# Mutations in a nanobody modelled against an Acidobacteriota GGDEF domain protein

An arginine on one of the target's helices meets a tyrosine, a leucine and an aspartate of the starting nanobody (VHH), joining nonpolar and ionic contacts at a single residue. The target is a GGDEF domain-containing protein from an Acidobacteriota bacterium, and the sequence may cover only one domain. All structures and binding outcomes here are computed, not measured.

Target sequence: MELESIPAYSGFRGGQVGQPYNEAAFRHFLHVDRRRAERSTRSLLLVLVAVRQSAGRSAKLTDATAAALFRGLDACVREVDFVGWYREGHVAAAVLPQGVKAAGEVTHLVAERVLRALKKLLPAEQSRNVRVRVVRLGGRVRI

Starting nanobody: QVQLQESGGGLVQAGGSLRLSCAASGNTDIDYLMGWYRQAPGKEREFVAAILDDGGTGYADSVKGRFTISRDNAKNTVYLQMNSLKPEDTAVYYCASSGFLYWGQGTQVTVSS

Backbone model:
Amino acid sequence: MELESIPAYSGFRGGQVGQPYNEAAFRHFLHVDRRRAERSTRSLLLVLVAVRQSAGRSAKLTDATAAALFRGLDACVREVDFVGWYREGHVAAAVLPQGVKAAGEVTHLVAERVLRALKKLLPAEQSRNVRVRVVRLGGRVRI
Amino acid sequence: QVQLQESGGGLVQAGGSLRLSCAASGNTDIDYLMGWYRQAPGKEREFVAAILDDGGTGYADSVKGRFTISRDNAKNTVYLQMNSLKPEDTAVYYCASSGFLYWGQGTQVTVSS
């Protein structure tokens, strides 16, 4: 199946519609969004979520935990474009469109807000080990 | 659809203070993240301050200690208290919400030396 035949995921908003993308599909649509943002003044935030198992490693997520994280990602910030696996079974992700390139201070605030929201969805053990990172992508290069 | 209306800009001497307001209206719940950006003539729009719905704040280094962002969730309004103003603070100040997808029209702040 070619990834171009997969429907746009306009239904991932509001925390109720569609399936999260598998890793291949997520990376494909992330690439499409990055290319569009490069041609404009728009940018993206990539929100990455994992549960740490040990230094430098993440835990394999159960289906129940993954479902909670994807619904949480879609619900805890207003303007999620899509959710899916950045790394299958290990790193859940969301793409957030931005009207302008976010400042570093904003990315920290978003990460803290997402972390607090997701901790409420997880059992105590996982909650203690959940990690959130926010990465800025796109926007026109200043010359 | 969200509408943001800034107010409180004006002309002030260096060392003075101003308080900007941003009222959100239309089809709005309390936004998880609101903030202020500014744009001086000939420069790119730059981050000033942001505030979360739970009160967490962040500031650009150039305004830390002089500016304070706050919000009143009952009034759906965000404020920027600007103290110890400098000529370098002269800009149009924009309120923004929802990942900075929605912007106000801006309010001019002019600081004379």

Numbering is sequential along each chain, not by an antibody scheme. The arginine is target Arg113, and its binder partners are Tyr32, Leu52 and Asp53. The binder's CDR3 lies against target loops around Glu79 and Gln98. Each candidate is built from the working design, the best one so far.

## G99L

Binder Gly99, in CDR3, only grazes target Pro97, Gln98 and Gly99. As a variant of the starting design, G99L is predicted to be a weaker binder. The leucine packs against target Leu96, and hydrogen bonds appear from binder Tyr37 to the target Lys101 backbone and from binder Ser98 to target Glu79. These gains do not explain the decline, and the mutation is dropped.

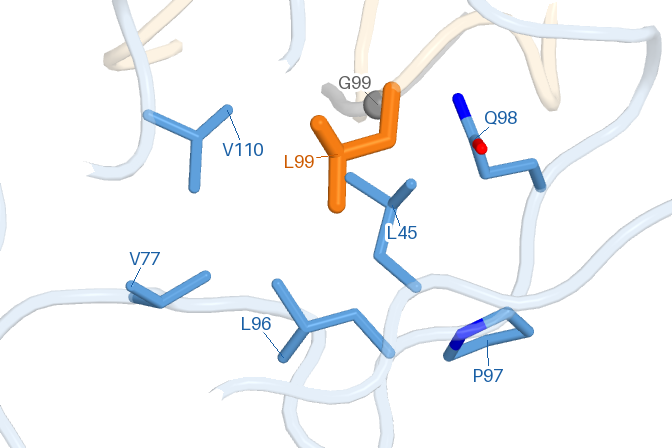
G99L near target Leu96, Pro97 and Gln98, with the old side chain gray, the new one orange and target residues blue. These views use one predicted model apiece and draw its polar contacts as dashes; the text goes by what most predictions agree on, which may be fewer bonds.

## L52Q

Binder Leu52, in CDR2, rests on target Leu109 and Arg113. Modelled with the target, the L52Q variant is seemingly a much weaker binder and is discarded. No reliable pose emerges, but a polar amide plausibly suits this leucine and the arginine's aliphatic stem poorly.

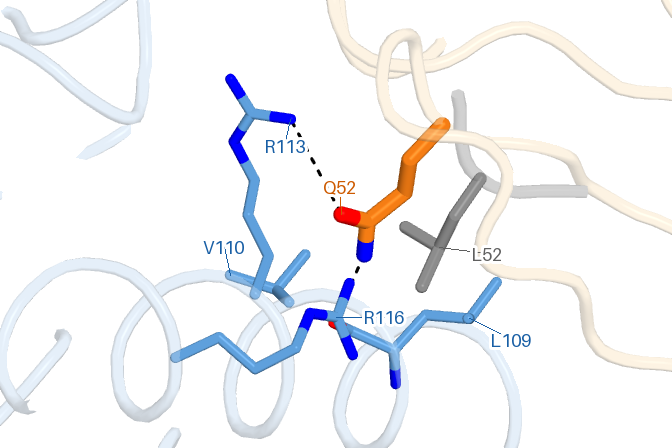
L52Q with target Leu109, Val110, Arg113 and Arg116.

## G99N and L101Q

This candidate changes the lightly engaged binder Gly99 together with Leu101, which packs against target Glu79, Pro97 and Gln98. According to the structural model, the pair decreases binding. Asn99 hydrogen-bonds to the target backbone at Pro97 and Gly99 and packs on Gln98, while Gln101 merely brushes target Arg42 and Gly99. Lost packing at binder position 101 may be responsible, though this candidate alone cannot separate the mutations. The pair is not kept.

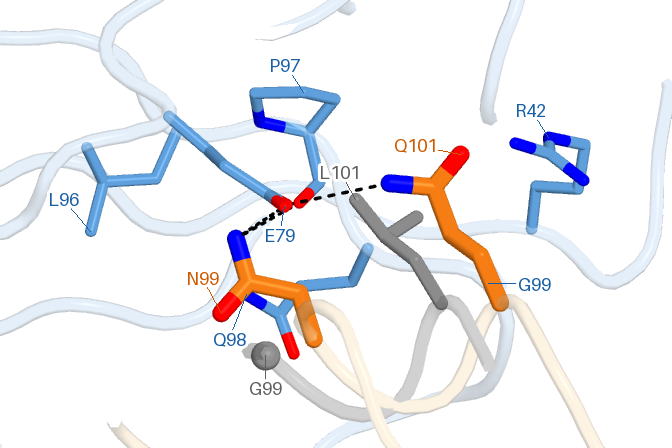
G99N and L101Q with target Arg42, Glu79 and Leu96 through Gly99.

## L101R

Binder Leu101, lying on target Glu79, Pro97 and Gln98, now becomes arginine. The variant is expected to bind more weakly than the working design. Arg101 forms a salt bridge with Glu79 and still packs on the other two residues. The ion pair may not repay the cost of stripping water from a charged group, and leucine stays.

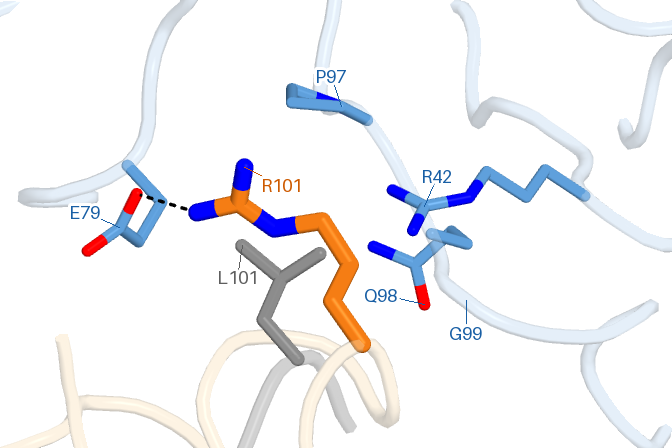
L101R with target Glu79, Pro97 and Gln98.

## G99N

Binder Gly99, with its faint contact along the target's Pro97 to Gly99 stretch, is changed to asparagine alone. The predicted effect is a rise in affinity, and G99N enters the working design. Asn99 hydrogen-bonds to the backbone of target Arg78 and Pro97, packs on Gln98 and pairs backbone to backbone with target Gly99. Binder Tyr32 gains contact with Arg78, while binder Leu101 leaves Pro97. A small neutral amide seems well matched to exposed backbone, and the result points to L101Q as the liability in the earlier pair.

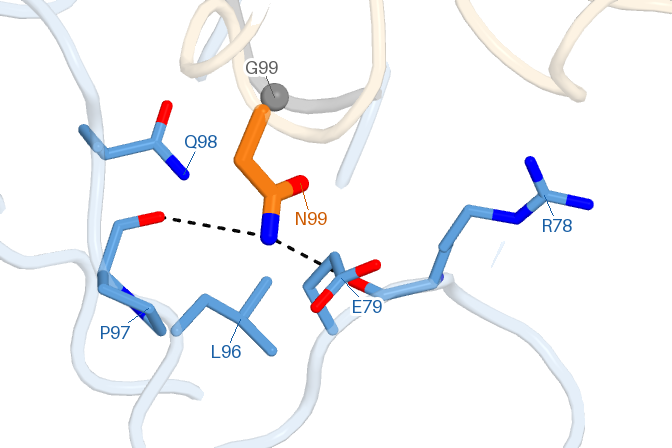
G99N with target Arg78, Glu79, Leu96, Pro97 and Gln98.

## Y32T and T57E

Binder Tyr32, in CDR1, packs against target Val77, Arg78 and Arg113, whereas Thr57, in CDR2, hardly reaches target Leu109. As a variant of the working design, the double mutant is predicted to be a far weaker binder and is set aside. Thr32 only skims the tyrosine's former partners and target Cys76, and Glu57 remains peripheral. Binder Asn99 loses its hydrogen bonds to Arg78 and Pro97 and its packing on Gln98. Removal of the ring is the likelier cause, but neither mutation is tested alone.

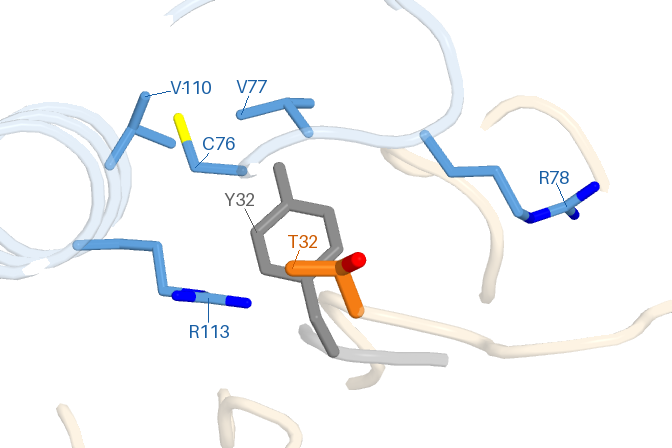
Y32T with target Cys76, Val77, Arg78, Val110 and Arg113.

## D31P

Binder Asp31, in CDR1, lies against target Arg78. In modelling, the D31P variant appears to be a much weaker binder, so aspartate stays. The complex has no dependable pose from which to read contacts. Proline removes a negative charge beside the arginine and restricts the loop backbone, and either change could matter.

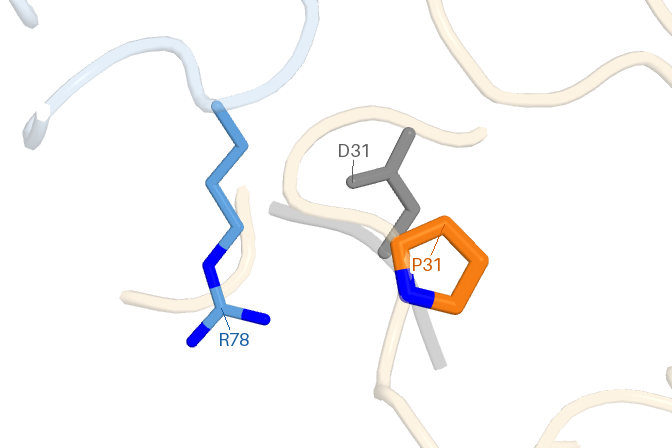
D31P with target Arg78.

## N99F

Binder Asn99 bonds to the target backbone at Arg78, Pro97 and Gly99 and packs on Gln98. According to the structural model, N99F sharply decreases binding. The nanobody adopts a different pose, with Phe99 on target Leu48 and Ala50. The ring cannot reproduce the amide's hydrogen bonds and may be too large for the original site. Asparagine is retained.

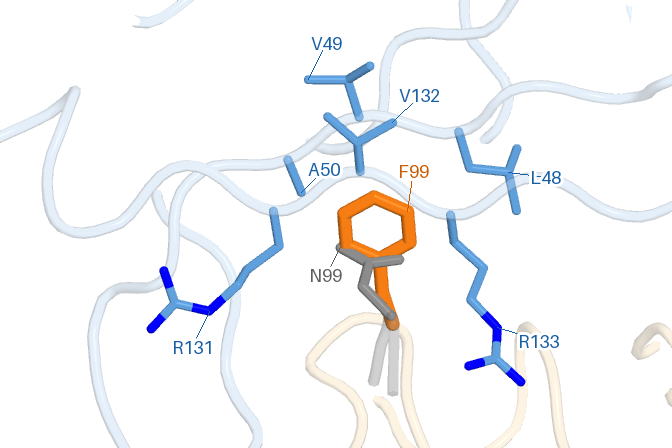
N99F with target Leu48 to Ala50 and Arg131 to Arg133, the old binder laid onto the new pose.

## D31E

Binder Asp31, which contacts target Arg78, is lengthened by a methylene group. The D31E variant is expected to bind more weakly than the working design and is not adopted. Glu31 makes no persistent target contact. Since the charge is conserved, the shorter reach of aspartate probably matters.

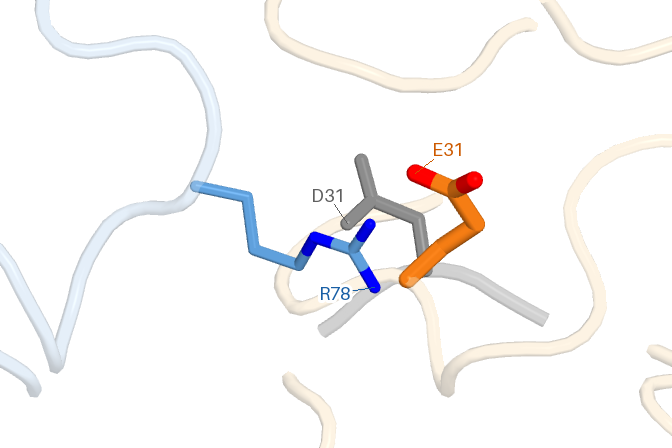
D31E with target Arg78.

## L101F

In the working design, binder Leu101 now packs only against target Gly99. Substituting phenylalanine raises the predicted affinity, and L101F is carried forward. The ring spreads across target Arg42, Pro97, Gln98 and Gly99. A broad nonpolar face apparently suits this loop surface better than leucine or the polar ends of glutamine and arginine.

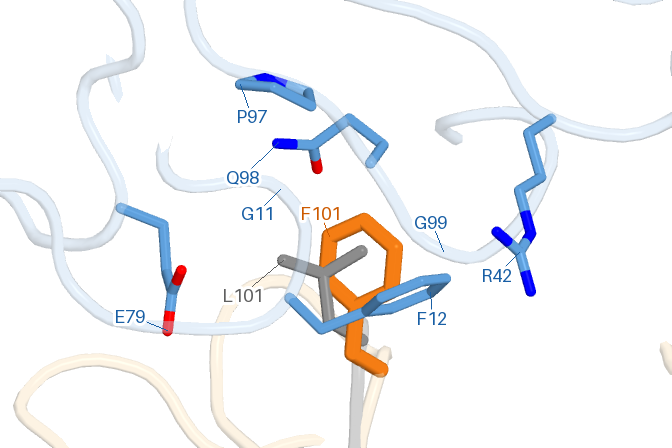
L101F with target Phe12, Arg42, Glu79 and Pro97 through Gly99.

## Y32W and L52V

Binder Tyr32 touches target Val77, Arg78 and Arg113, and binder Leu52 touches Leu109 and the same Arg113. The double mutant is predicted to be a stronger binder than the working design, and both mutations are kept. Trp32 preserves the tyrosine's contacts, reaches target Leu96 and Val110, and hydrogen-bonds to the Arg78 backbone, which binder Asn99 releases. Val52 retains the leucine's partners. Binder Asp54 gains packing and a salt bridge with Arg113, although binder Asp31 now lies near the like-charged target Glu79. The larger ring may fill the site better while valine preserves nonpolar packing, but their contributions are not separated.

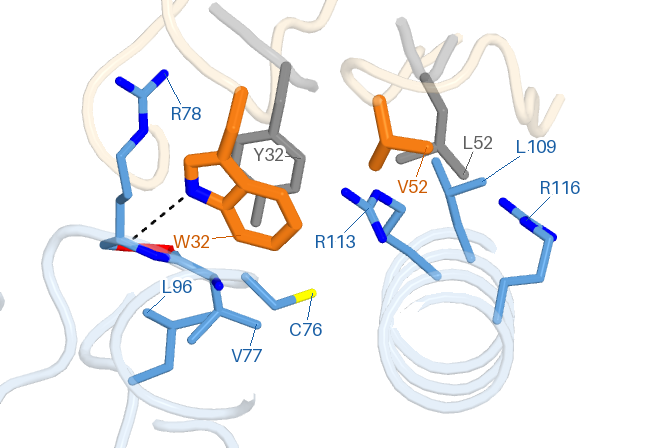
Y32W and L52V with target Val77, Arg78, Leu96, Leu109 and Arg113.

## F100R

Binder Phe100, in CDR3, packs against target Val100 and Val106. The modelled F100R variant is seemingly a far weaker binder and is rejected. Arg100 leaves the valines for a salt bridge with target Glu79. Binder Ser98 loses its hydrogen bond to Glu79 and bonds to the target Gly99 backbone, while binder Trp32 loses Arg78 and Leu96. The new ion pair appears a poor exchange for hydrophobic packing.

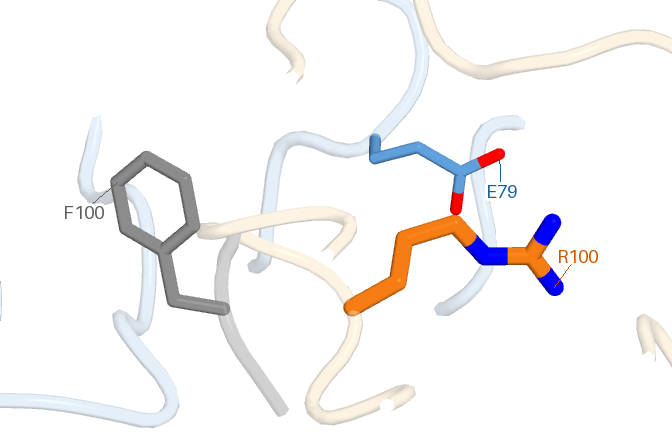
F100R with target Glu79, the old binder laid onto the new pose.

## L33F and F100L

Binder Leu33, in CDR1, is in marginal contact with target Val106, Leu109 and Val110, while binder Phe100 sits on target Val100 and Val106. According to the structural model, the pair greatly decreases binding. Phe33 packs on Val106 and Leu109, and Leu100 on target Val100 and Ala102. Binder Trp32 and Asn99 both lose target Leu96, and binder Tyr37 loses target Val100. Relocating the ring may unsettle neighbouring contacts, though neither mutation can be blamed individually. Both are dropped.

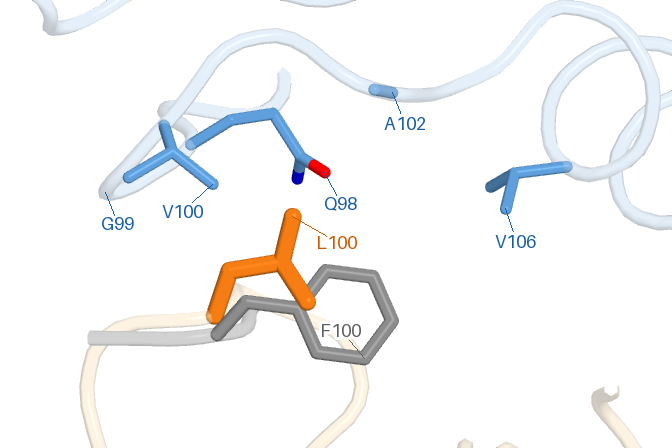
F100L with target Gln98, Gly99, Val100, Ala102 and Val106.

## F100T

Binder Phe100, spanning target Val100 and Val106, is replaced with threonine. The variant is expected to bind more weakly than the working design and is not kept. Thr100 reaches only target Val100. Binder Leu33 takes up Val106, but binder Trp32 loses Arg78 and binder Tyr37 loses target Val100. Threonine seems too small to bridge the valines as the ring does.

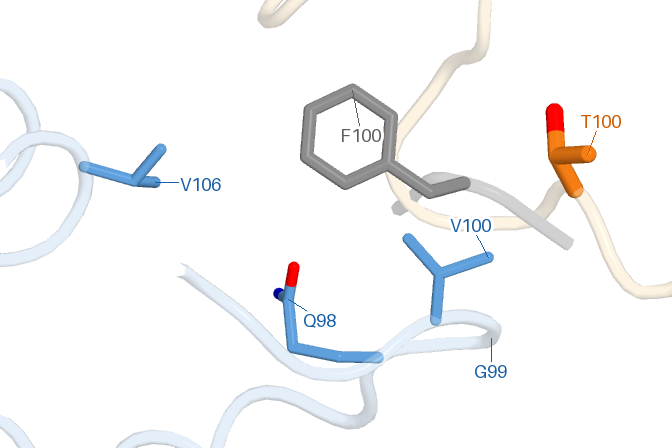
F100T with target Gln98, Gly99, Val100 and Val106.

## N99D

Binder Asn99 now hydrogen-bonds to the backbone of target Glu79 and Gly99 and packs on Leu96 and Gln98. Changing it to aspartate lowers the predicted affinity substantially, so asparagine stays. Asp99 keeps only the backbone pairing with target Gly99 and brings a negative charge close to Glu79. Binder Trp32 also loses Leu96, and binder Tyr37 loses target Val100. With the shape nearly unchanged, repulsion and the loss of the amide's hydrogen-bond donor are the likely causes.

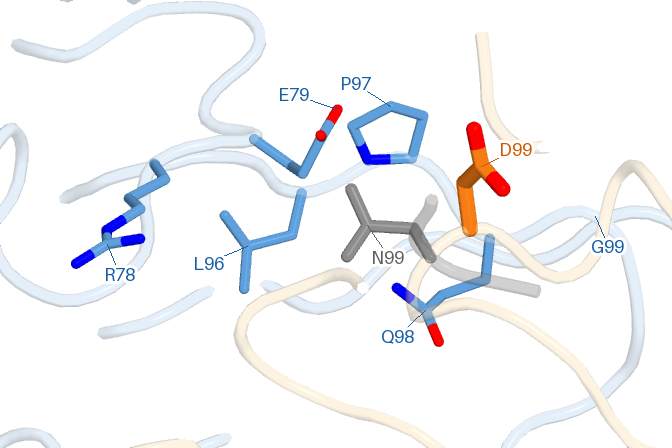
N99D with target Arg78, Glu79 and Leu96 through Gly99.

## The final design and what the target favors

The best design carries Y32W, L52V, G99N and L101F. It is predicted to bind far better than the starting nanobody, with a confidently modelled interface.

Final nanobody: QVQLQESGGGLVQAGGSLRLSCAASGNTDIDWLMGWYRQAPGKEREFVAAIVDDGGTGYADSVKGRFTISRDNAKNTVYLQMNSLKPEDTAVYYCASSNFFYWGQGTQVTVSS

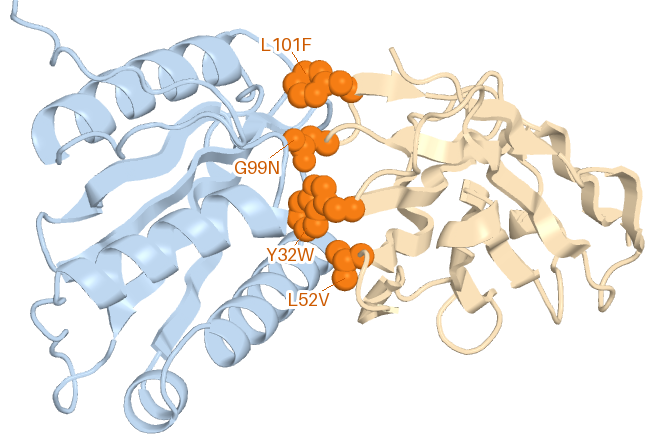
The final complex, with the target pale blue, the binder pale orange and side chains that differ from the start as orange spheres.

The predictions favor aromatic side chains at binder position 100, across target Val100 and Val106, and at 101, over target Arg42 and Pro97 to Gly99. They also favor tryptophan at 32, between target Val77, Leu96 and Arg113, together with a nonpolar residue at 52 against Leu109. Position 99 suits a small neutral amide that bonds to the target backbone, and 31 suits aspartate over glutamate or proline.

Binder Asp53 and Asp54 pair with target Arg113, and Asp54 also with Arg116, while framework Tyr37, Phe47 and Trp103 cover the region from target Val100 to Val106. These positions are not varied, so their importance is inferred from contacts alone.

The models disfavor glutamine at binder position 52, bulky hydrophobic or acidic residues at 99, smaller side chains at 100, and arginine at 100 or 101, even when it forms a salt bridge with target Glu79.